Biochemist: An arginine on a strand, amid a site otherwise made of helix and loops, marks our target, a PTS EIIA type-2 domain-containing protein from candidate-phyla bacteria. The binder is a nanobody.

The target sequence is: MVNISGFLKKENVILNIKSKTKDGALEEIVNKIDLTKEKKELVLLSLKQREVLGTTGIGSSIAIPHARSVVLNKLCLYVGLSRTGIEYDSMDGKPVYILFLIIAPPLDTSNQYLILLGKIASLSKKLVRKKGYLKVENEDQLIALIKKYENDIEDEL

The starting nanobody is: QWQLVESGGGLVQAGGSLRLSCTASGFTFSTYDMGWYRQTAGNEREWVAFILTKDKTFYADSVKGRFTISRDNAKNTVYLQMNSLKPEDTAVYYCAAQNVSLDLFSWGQGTPVTVSS

Predicted complex (target, then binder):
Amino acid sequence: MVNISGFLKKENVILNIKSKTKDGALEEIVNKIDLTKEKKELVLLSLKQREVLGTTGIGSSIAIPHARSVVLNKLCLYVGLSRTGIEYDSMDGKPVYILFLIIAPPLDTSNQYLILLGKIASLSKKLVRKKGYLKVENEDQLIALIKKYENDIEDEL
Amino acid sequence: QWQLVESGGGLVQAGGSLRLSCTASGFTFSTYDMGWYRQTAGNEREWVAFILTKDKTFYADSVKGRFTISRDNAKNTVYLQMNSLKPEDTAVYYCAAQNVSLDLFSWGQGTPVTVSS
């Protein structure tokens, strides 16, 4: 079973993205990934290439930047919060405050990548409506909030 | 049909050189980023080198300074020049092609390289 919270640890959370631009925010998150400089540069290029096809700012303060990269052998998920908002060219024309950055290997026979994208989209509606993320003070609290909302979606009828 | 064919592998003494080639067919080569992976028995394939459509290159730390990737779009071919070879470079080397925009990725059948001490 693919669970969003199963991909998150403290090291995958950035509580205070400082950049106010799409490219700056992507770079800020990618720089936190435990990869060599060469691998980080290639990951960032893949994310930017995907953004050129159309914004991953899906509206309601959420972006889901995502790409496949040759330098990875496992799917990675990072979550970023911005207190001031990011100019992201979102579908609704408004700033982004939460990014779910997903990087996958080039081949994914289990379709974890697509399943995770769908689950994050569902979770994002609850996160924005409840606005619980505004009260988060540390990484563990954000992870716990995501886990709580993921469980609520699965338990609701 | 999509195809990547590697060649140029073989047996070489430590400190020696080999040049691998990978010829592509069945797709528009110039729109693909190209690369090389390698795999030793019982291990996952590891990325070695990558070259973008605009010829920018990237290398794994373990090969940087010793290996050079290049491409010839007129010949639909990517090369890996391997110098100062070490026994730990012994592996099956796979050519890879990626188009991120189309979400396409493939690799070839591999060419074995053995570096003896």
């Amino acid at each position: 079973m693919v669970n969003i919270s199963g991909f998150l640890k403290k090291e995958n959370v950035i509580l205070n993205i400082k950049s106010k631009t799409k490219d700056g925010a992507l770079e800020e998150i990618v720089n936190k990934i435990d990869l060599t400089k060469e691998k980080k540069e290639l990951v960032l290029l893949s994310l930017k290439q995907r953004e050129v096809l159309g914004t991953t700012g899906i509206g309601s303060s959420i972006a889901i930047p995502h790409a496949r990269s040759v330098v990875l052998n496992k799917l990675c998920l990072y979550v970023g919060l911005s207190r001031t908002g990011i100019e992201y060219d979102s579908m609704d024309g408004k700033p982004v405050y939460i990014l779910f950055l997903i990087i996958a290997p080039p081949l994914d026979t289990s379709n974890q990548y697509l399943i995770l994208l769908g689950k994050i989209a569902s979770l994002s509606k609850k996160l924005v409506r409840k606005k619980g993320y505004l009260k988060v003070e540390n990484e563990d609290q954000l992870i716990a909030l995501i886990k709580k909302y993921e469980n609520d979606i699965e338990d609701e009828l | 049909q999509w195809q990547l064919v590697e060649s140029g592998g073989g047996l070489v003494q430590a400190g020696g050189s080999l040049r691998l080639s990978c010829t592509a067919s069945g797709f528009t080569f110039s729109t693909y980023d190209m690369g090389w992976y390698r795999q030793t028995a019982g291990n996952e394939r590891e990325w070695v080198a990558f070259i973008l459509t605009k010829d920018k290159t990237f290398y794994a730390d373990s090969v940087k300074g010793r290996f050079t990737i290049s491409r010839d779009n007129a010949k639909n071919t990517v090369y890996l020049q391997m110098n100062s070879l070490k026994p730990e470079d012994t592996a099956v080397y796979y050519c890879a092609a990626q188009n991120v925009s189309l979400d396409l990725f493939s690799w070839g059948q591999g060419t074995p390289v053995t570096v003896s001490s």

How do they meet?

Structural biologist: Every structure and effect here is predicted, and none comes from measurement. Numbering runs sequentially along each chain, without an antibody scheme. That arginine, R68, pairs with the nanobody's D103, while the target's E41 and E38 pair with the nanobody's K56 and K64. Aromatic side chains from the framework, CDR2 and CDR3 cover the target's L42, V70, P106 and L107. Each design is made from and compared with the reference, the best nanobody so far, and its substitutions are kept only if it does better.

Biochemist: Does the nanobody gain or lose affinity with D103Y and F105L?

Structural biologist: It is predicted to lose a great deal. In CDR3, tyrosine removes the charge facing the target's R68, and leucine replaces the ring resting on the target's P106 and L107. The variant has no reliable pose, and either loss could be responsible.

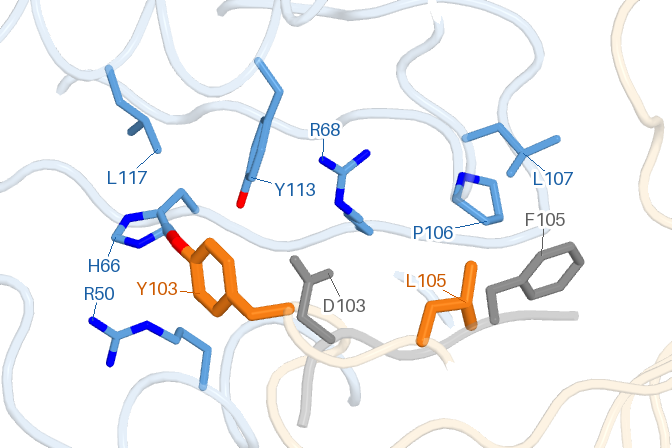
D103Y and F105L near the target's R68, P106 and L107, with old side chains gray, new ones orange and target residues blue. Each close-up shows one of several predicted models, with close polar atoms joined by dashes; a bond that most other predictions lack is treated as absent in the text.

Biochemist: Would F50Y with V100A make a stronger or a weaker candidate?

Structural biologist: Weaker, by prediction. F50 in CDR2 lies against the target's L42 and V70, while V100 in CDR3 only grazes the target's S46 and Q49. A hydroxyl may suit the greasy patch poorly, though the new contacts are uncertain.

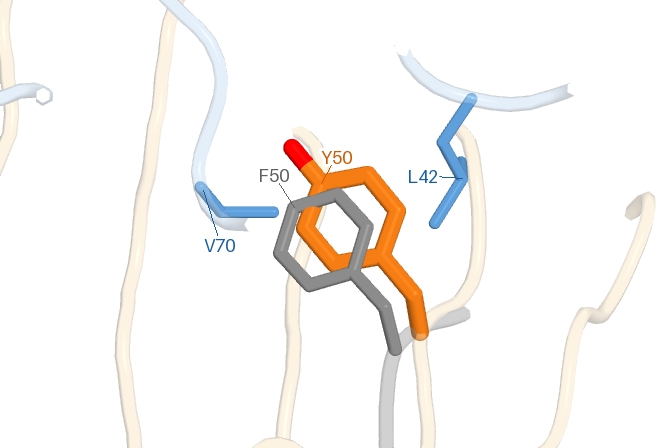
F50Y beside the target's L42 and V70.

Biochemist: Rate F58R with D103N: helps, hurts, or neutral?

Structural biologist: It hurts predicted binding badly. F58 in CDR2 covers E41, L42 and L45 on the target's helix. Arginine puts a charge on that partly nonpolar surface, while asparagine neutralizes the partner of the target's R68. No dependable pose emerges.

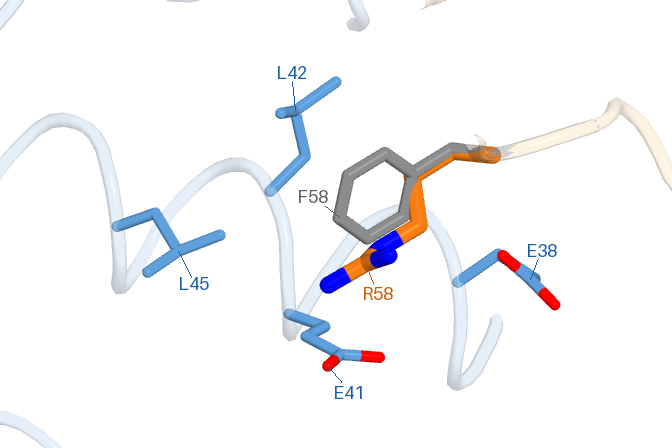
F58R laid onto the reference pose, with the target's E38, E41, L42 and L45.

Biochemist: What happens to affinity with S101F and D103W?

Structural biologist: Computed affinity falls sharply. The small S101 in CDR3 sits against the target's L53. Two bulky rings may crowd this loop, and tryptophan cannot keep the salt bridge to the target's R68, but where they would settle is unclear.

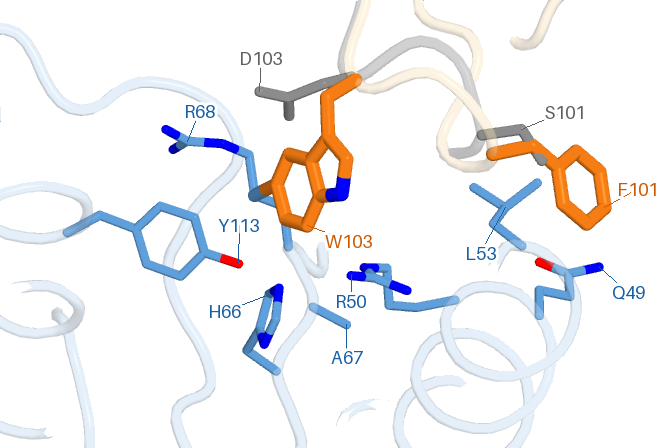
S101F and D103W near the target's Q49, L53, H66 and R68.

Biochemist: Is a design with D33I and K56T stronger or weaker?

Structural biologist: Much weaker, the prediction suggests. D33 in CDR1 hardly reaches the target's Q49, whereas K56 in CDR2 forms a salt bridge with the target's E41. Short, neutral threonine cannot replace that pairing, although the isoleucine may also contribute.

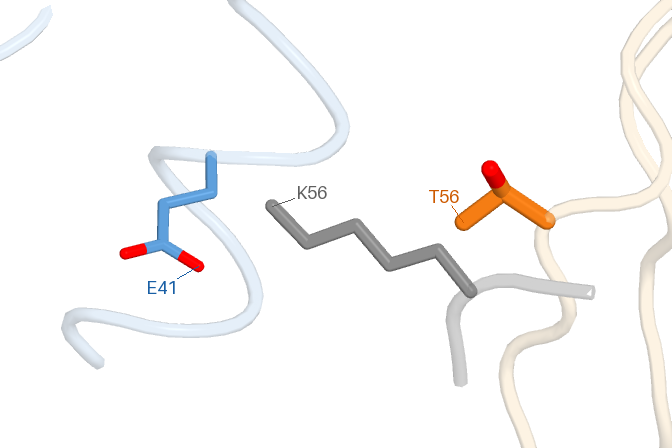
K56T beside the target's E41.

Biochemist: Do F50M and L52F help or hurt?

Structural biologist: They are predicted to hurt severely. Methionine replaces a flat ring with a flexible chain over the target's L42 and V70. L52, also in CDR2, merely brushes the target's L42 and L45, and with no trustworthy pose I cannot say whether phenylalanine fits there.

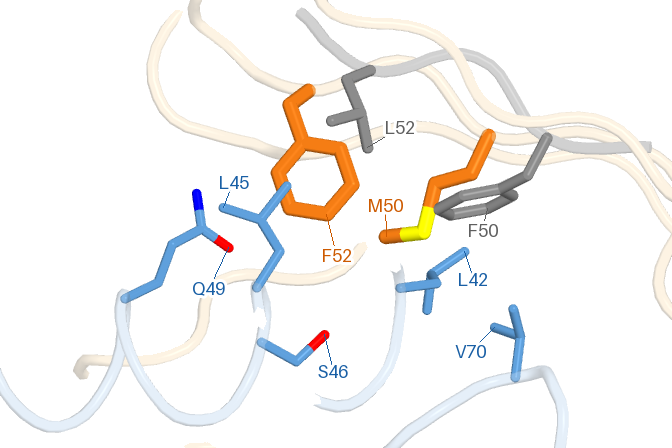
F50M and L52F near the target's L42, L45 and V70.

Biochemist: Is affinity gained or lost with Q98M and F105S?

Structural biologist: A large loss is expected. Q98 in CDR3 skims the target's R68, V70 and P106. Serine is probably too small and polar to cover the target's P106 and L107 as F105 does, but its effect cannot be separated from the methionine's.

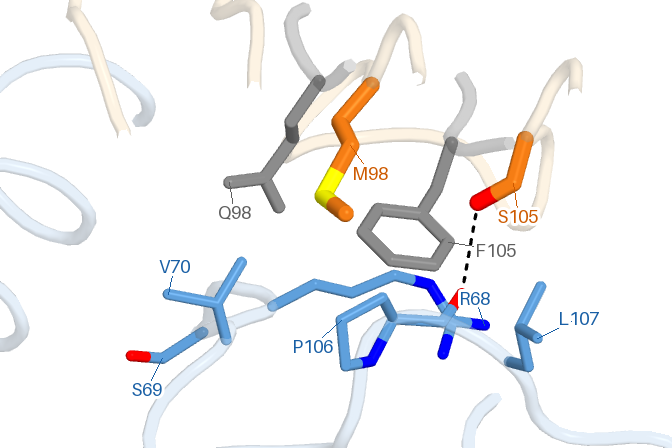
Q98M and F105S near the target's R68, V70, P106 and L107.

Biochemist: What sort of candidate does F50M make with Q98F?

Structural biologist: A far weaker one, as modelled. The ring against the target's L42 and V70 goes, and another appears at a position with only marginal contact. It apparently cannot make up the difference, and the nanobody cannot be placed with confidence.

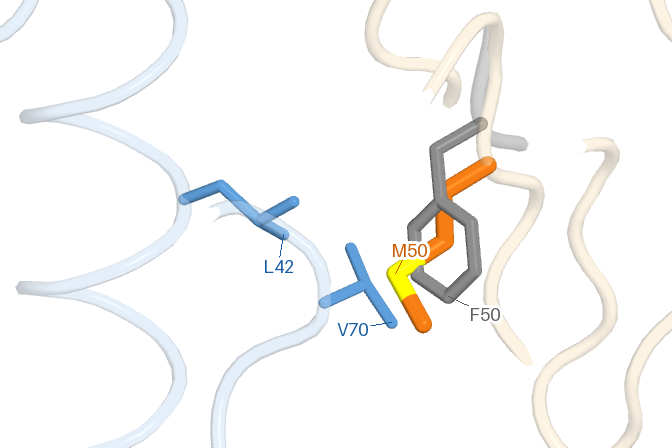
F50M beside the target's L42 and V70.

Biochemist: How do you rate K56Y with F58A?

Structural biologist: Very harmful to predicted binding. Both CDR2 positions face the target's helix. Tyrosine lacks the positive charge for the target's E41, and alanine would probably leave the target's L42 and L45 less covered.

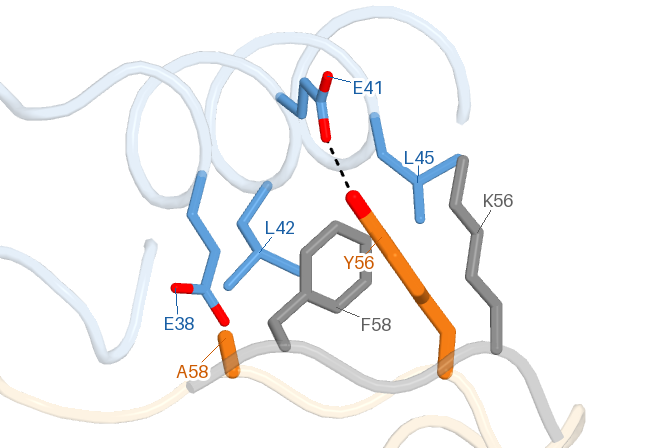
K56Y and F58A near the target's E38, E41, L42 and L45.

Biochemist: Does pairing K56T with Q98M raise or lower affinity?

Structural biologist: It lowers computed affinity greatly. The charge pairing with the target's E41 is removed, and a polar amide near the target's R68 becomes a nonpolar chain. Neither substitution appears alone, so their shares remain unknown.

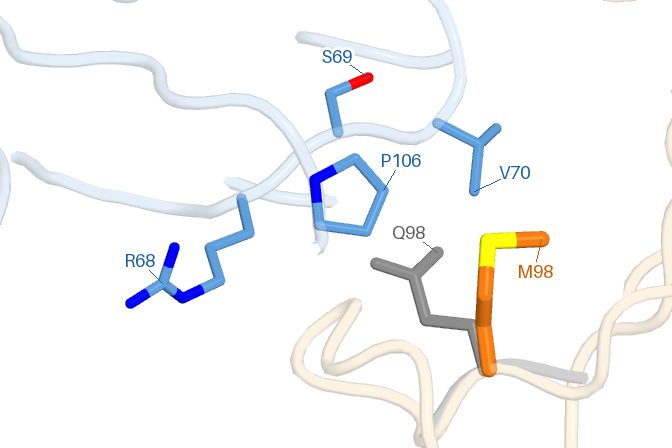
Q98M laid onto the reference pose, with the target's R68, S69, V70 and P106.

Biochemist: Would K56I with S101A bind more strongly or more weakly?

Structural biologist: Far more weakly, by prediction. Alanine only trims a hydroxyl beside the target's L53, whereas isoleucine offers a hydrocarbon to the target's charged E41. I suspect the latter, though there is no firm pose to support that.

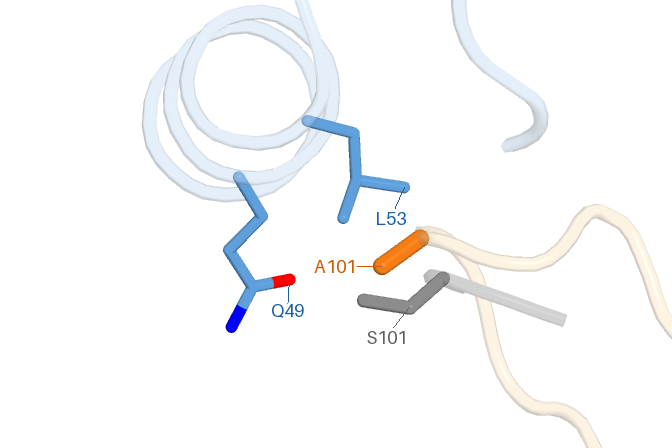
S101A near the target's Q49 and L53.

Biochemist: Is F50Y with D103Q helpful, harmful or neutral?

Structural biologist: Harmful, as computed. Tyrosine keeps a ring for the target's L42 and V70 but adds polarity. Glutamine could hydrogen-bond to the target's R68, yet it is longer than aspartate and uncharged. Their actual contacts are unresolved.

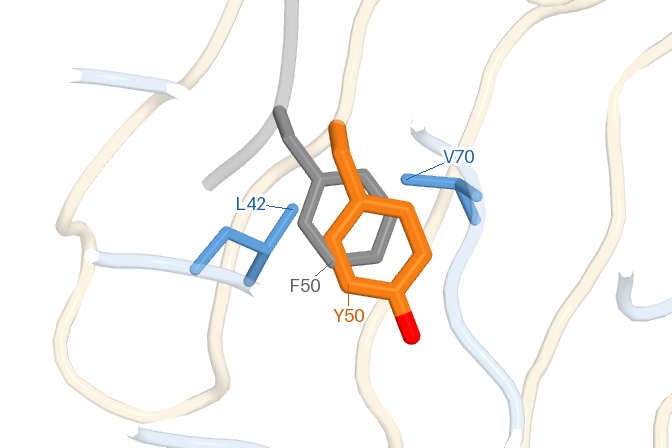
F50Y with the target's L42 and V70.

Biochemist: Does the F58P and F105I design gain or lose affinity?

Structural biologist: It loses predicted affinity heavily. Two rings go, one from the target's E41, L42 and L45 and the other from its P106 and L107. Both replacements are nonpolar but smaller, and proline may also distort the nanobody's backbone. The pose is too uncertain to tell these effects apart.

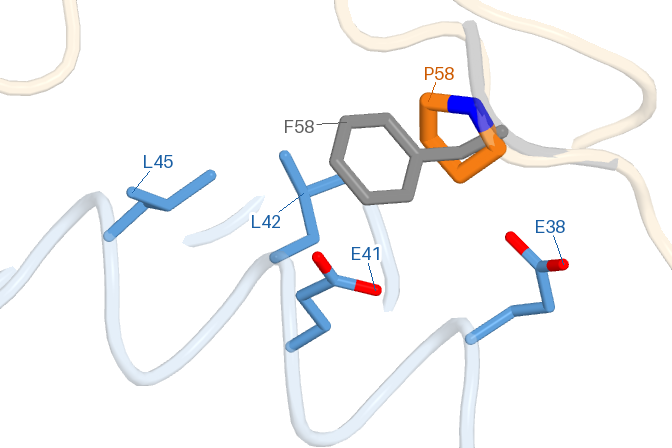
F58P laid onto the reference pose, near the target's E38, E41, L42 and L45.

Biochemist: Would S101A with D103N be a stronger or a weaker candidate?

Structural biologist: Weaker, it seems from the prediction, so the starting nanobody is still the reference. The change beside the target's L53 is small, and asparagine nearly matches aspartate in shape. Although the new contacts are unknown, that suggests the target's R68 prefers a negative partner, consistent with the other replacements of D103.

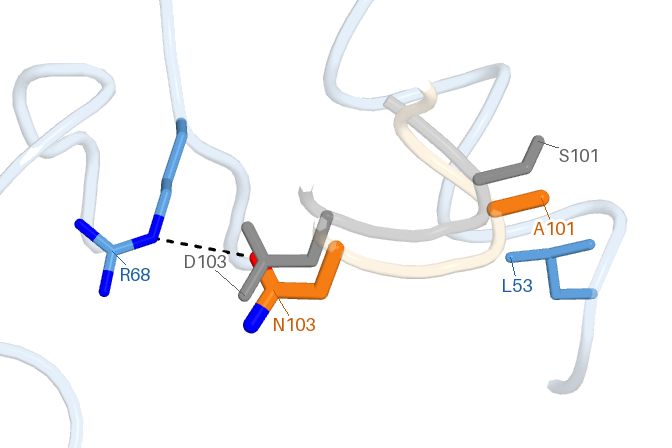
S101A and D103N near the target's L53 and R68.

Biochemist: Rate D33N with F50W: helps, hurts, or neutral?

Structural biologist: It helps predicted binding, and this design becomes the reference. Asparagine hydrogen-bonds to the target's Q49, which aspartate hardly reaches, and tryptophan lays a broader ring on the target's L42 and V70. Elsewhere, the nanobody's V100 settles against the target's Q49, and its D103 and F105 press on the target's R68. In exchange, the nanobody's E44 loses its hydrogen bond to the target's N73, and F105 leaves the target's L107. Either substitution, or both, could account for the gain.

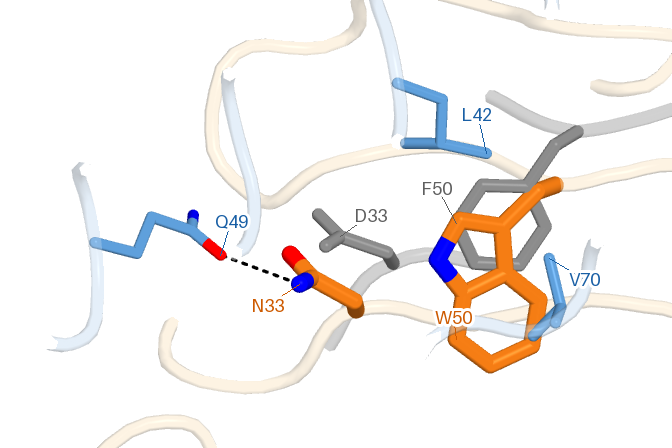
D33N and F50W near the target's L42, Q49 and V70.

Biochemist: Starting from that reference, is affinity gained or lost with N33D and S101A?

Structural biologist: A large gain is predicted, making this the new reference, with W50 and A101 carried forward and position 33 back to aspartate. The hydrogen bond to the target's Q49 goes, so it appears dispensable, and D33 has no lasting contact. Alanine only grazes the target's L53, as serine does in the preceding design. The nanobody's W47 gains contact with the target's L42, and F105 returns to the target's L107. Meanwhile F58 comes away from the target's E38, and D103 and F105 give up their extra packing against the target's R68. A methyl may suit the neighboring leucine better than a hydroxyl, but these contacts do not explain so large a gain.

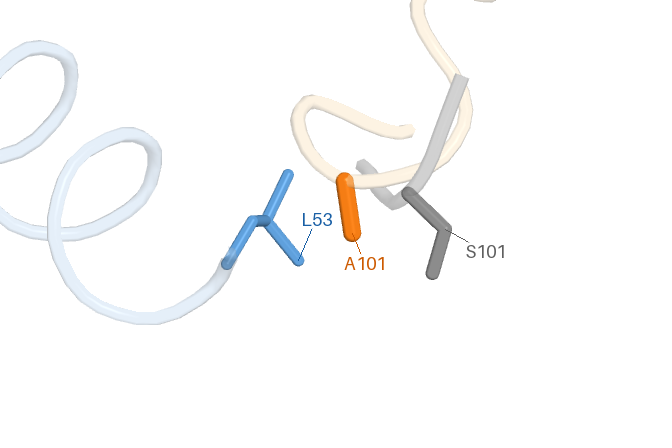
S101A beside the target's L53.

Biochemist: Would L52W with F105Y make it stronger or weaker?

Structural biologist: Much weaker, as modelled. Tryptophan adds bulk where leucine lightly meets the target's L42 and L45, and tyrosine adds a hydroxyl to the ring on the target's P106 and L107. Crowding and misplaced polarity are both plausible, and there is no settled pose to decide between them.

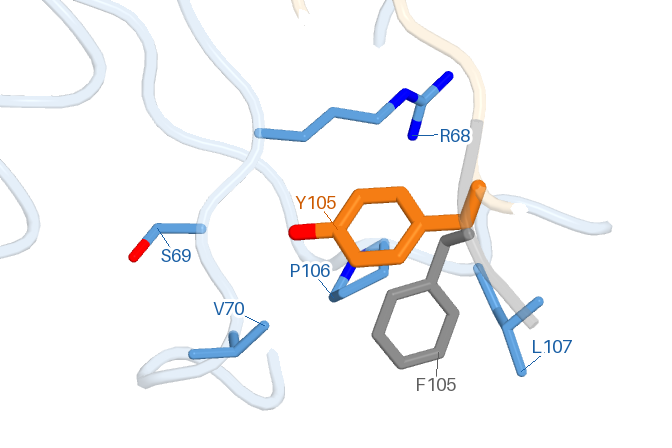
F105Y near the target's R68, V70, P106 and L107.

Biochemist: Do W50L and Y59R help, hurt or make no difference?

Structural biologist: They hurt computed binding severely. Leucine probably covers less of the target's L42 and V70 than tryptophan does. Y59 in CDR2 only skims the target's E38, and although arginine might be attracted to that acid, the nanobody cannot be placed well enough to show such a pairing.

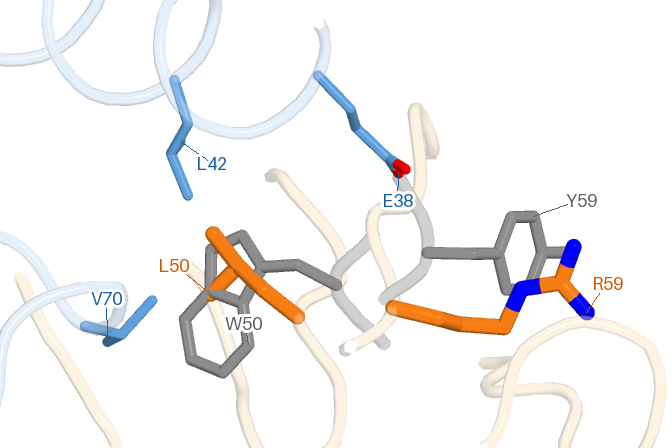
W50L and Y59R near the target's E38, L42 and V70.

Biochemist: Which design is best overall?

Structural biologist: The one that differs from the start by F50W and S101A. It is predicted to bind far better than the starting nanobody, with moderate confidence in its interface.

Its sequence is: QWQLVESGGGLVQAGGSLRLSCTASGFTFSTYDMGWYRQTAGNEREWVAWILTKDKTFYADSVKGRFTISRDNAKNTVYLQMNSLKPEDTAVYYCAAQNVALDLFSWGQGTPVTVSS

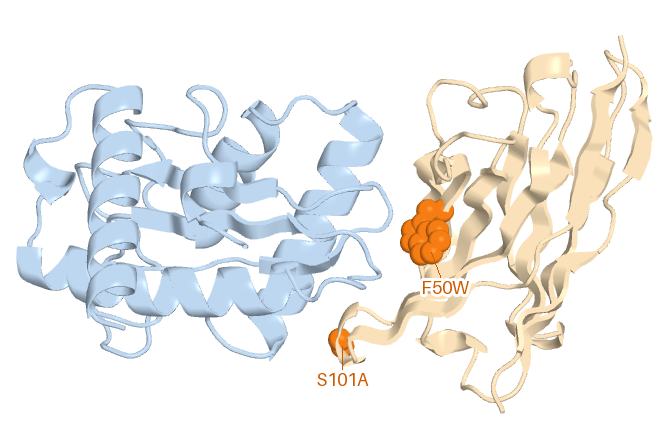
The whole final complex, with the target pale blue, the nanobody pale orange and the side chains from F50W and S101A as orange spheres.

Biochemist: So what does this target want from a binder?

Structural biologist: The predictions favor aromatic cover for its nonpolar patches. The nanobody's W50 lies on the target's L42 and V70, supported by framework Y37 and W47. Its F58 rests on the target's helix, and its F105 and W107 on the target's loop at P106 and L107. Around these, the predictions favor matched charges, with the nanobody's D103, K56 and K64 facing the target's R68, E41 and E38, and a small side chain, alanine in the best design, at position 101.

They disfavor designs that remove the charge at nanobody position 56 or 103, replace phenylalanine at 58 or 105, put methionine, leucine or tyrosine at 50, or add a bulky ring at 52 or 101. Since the substitutions all come in pairs, each preference at a single position remains an inference.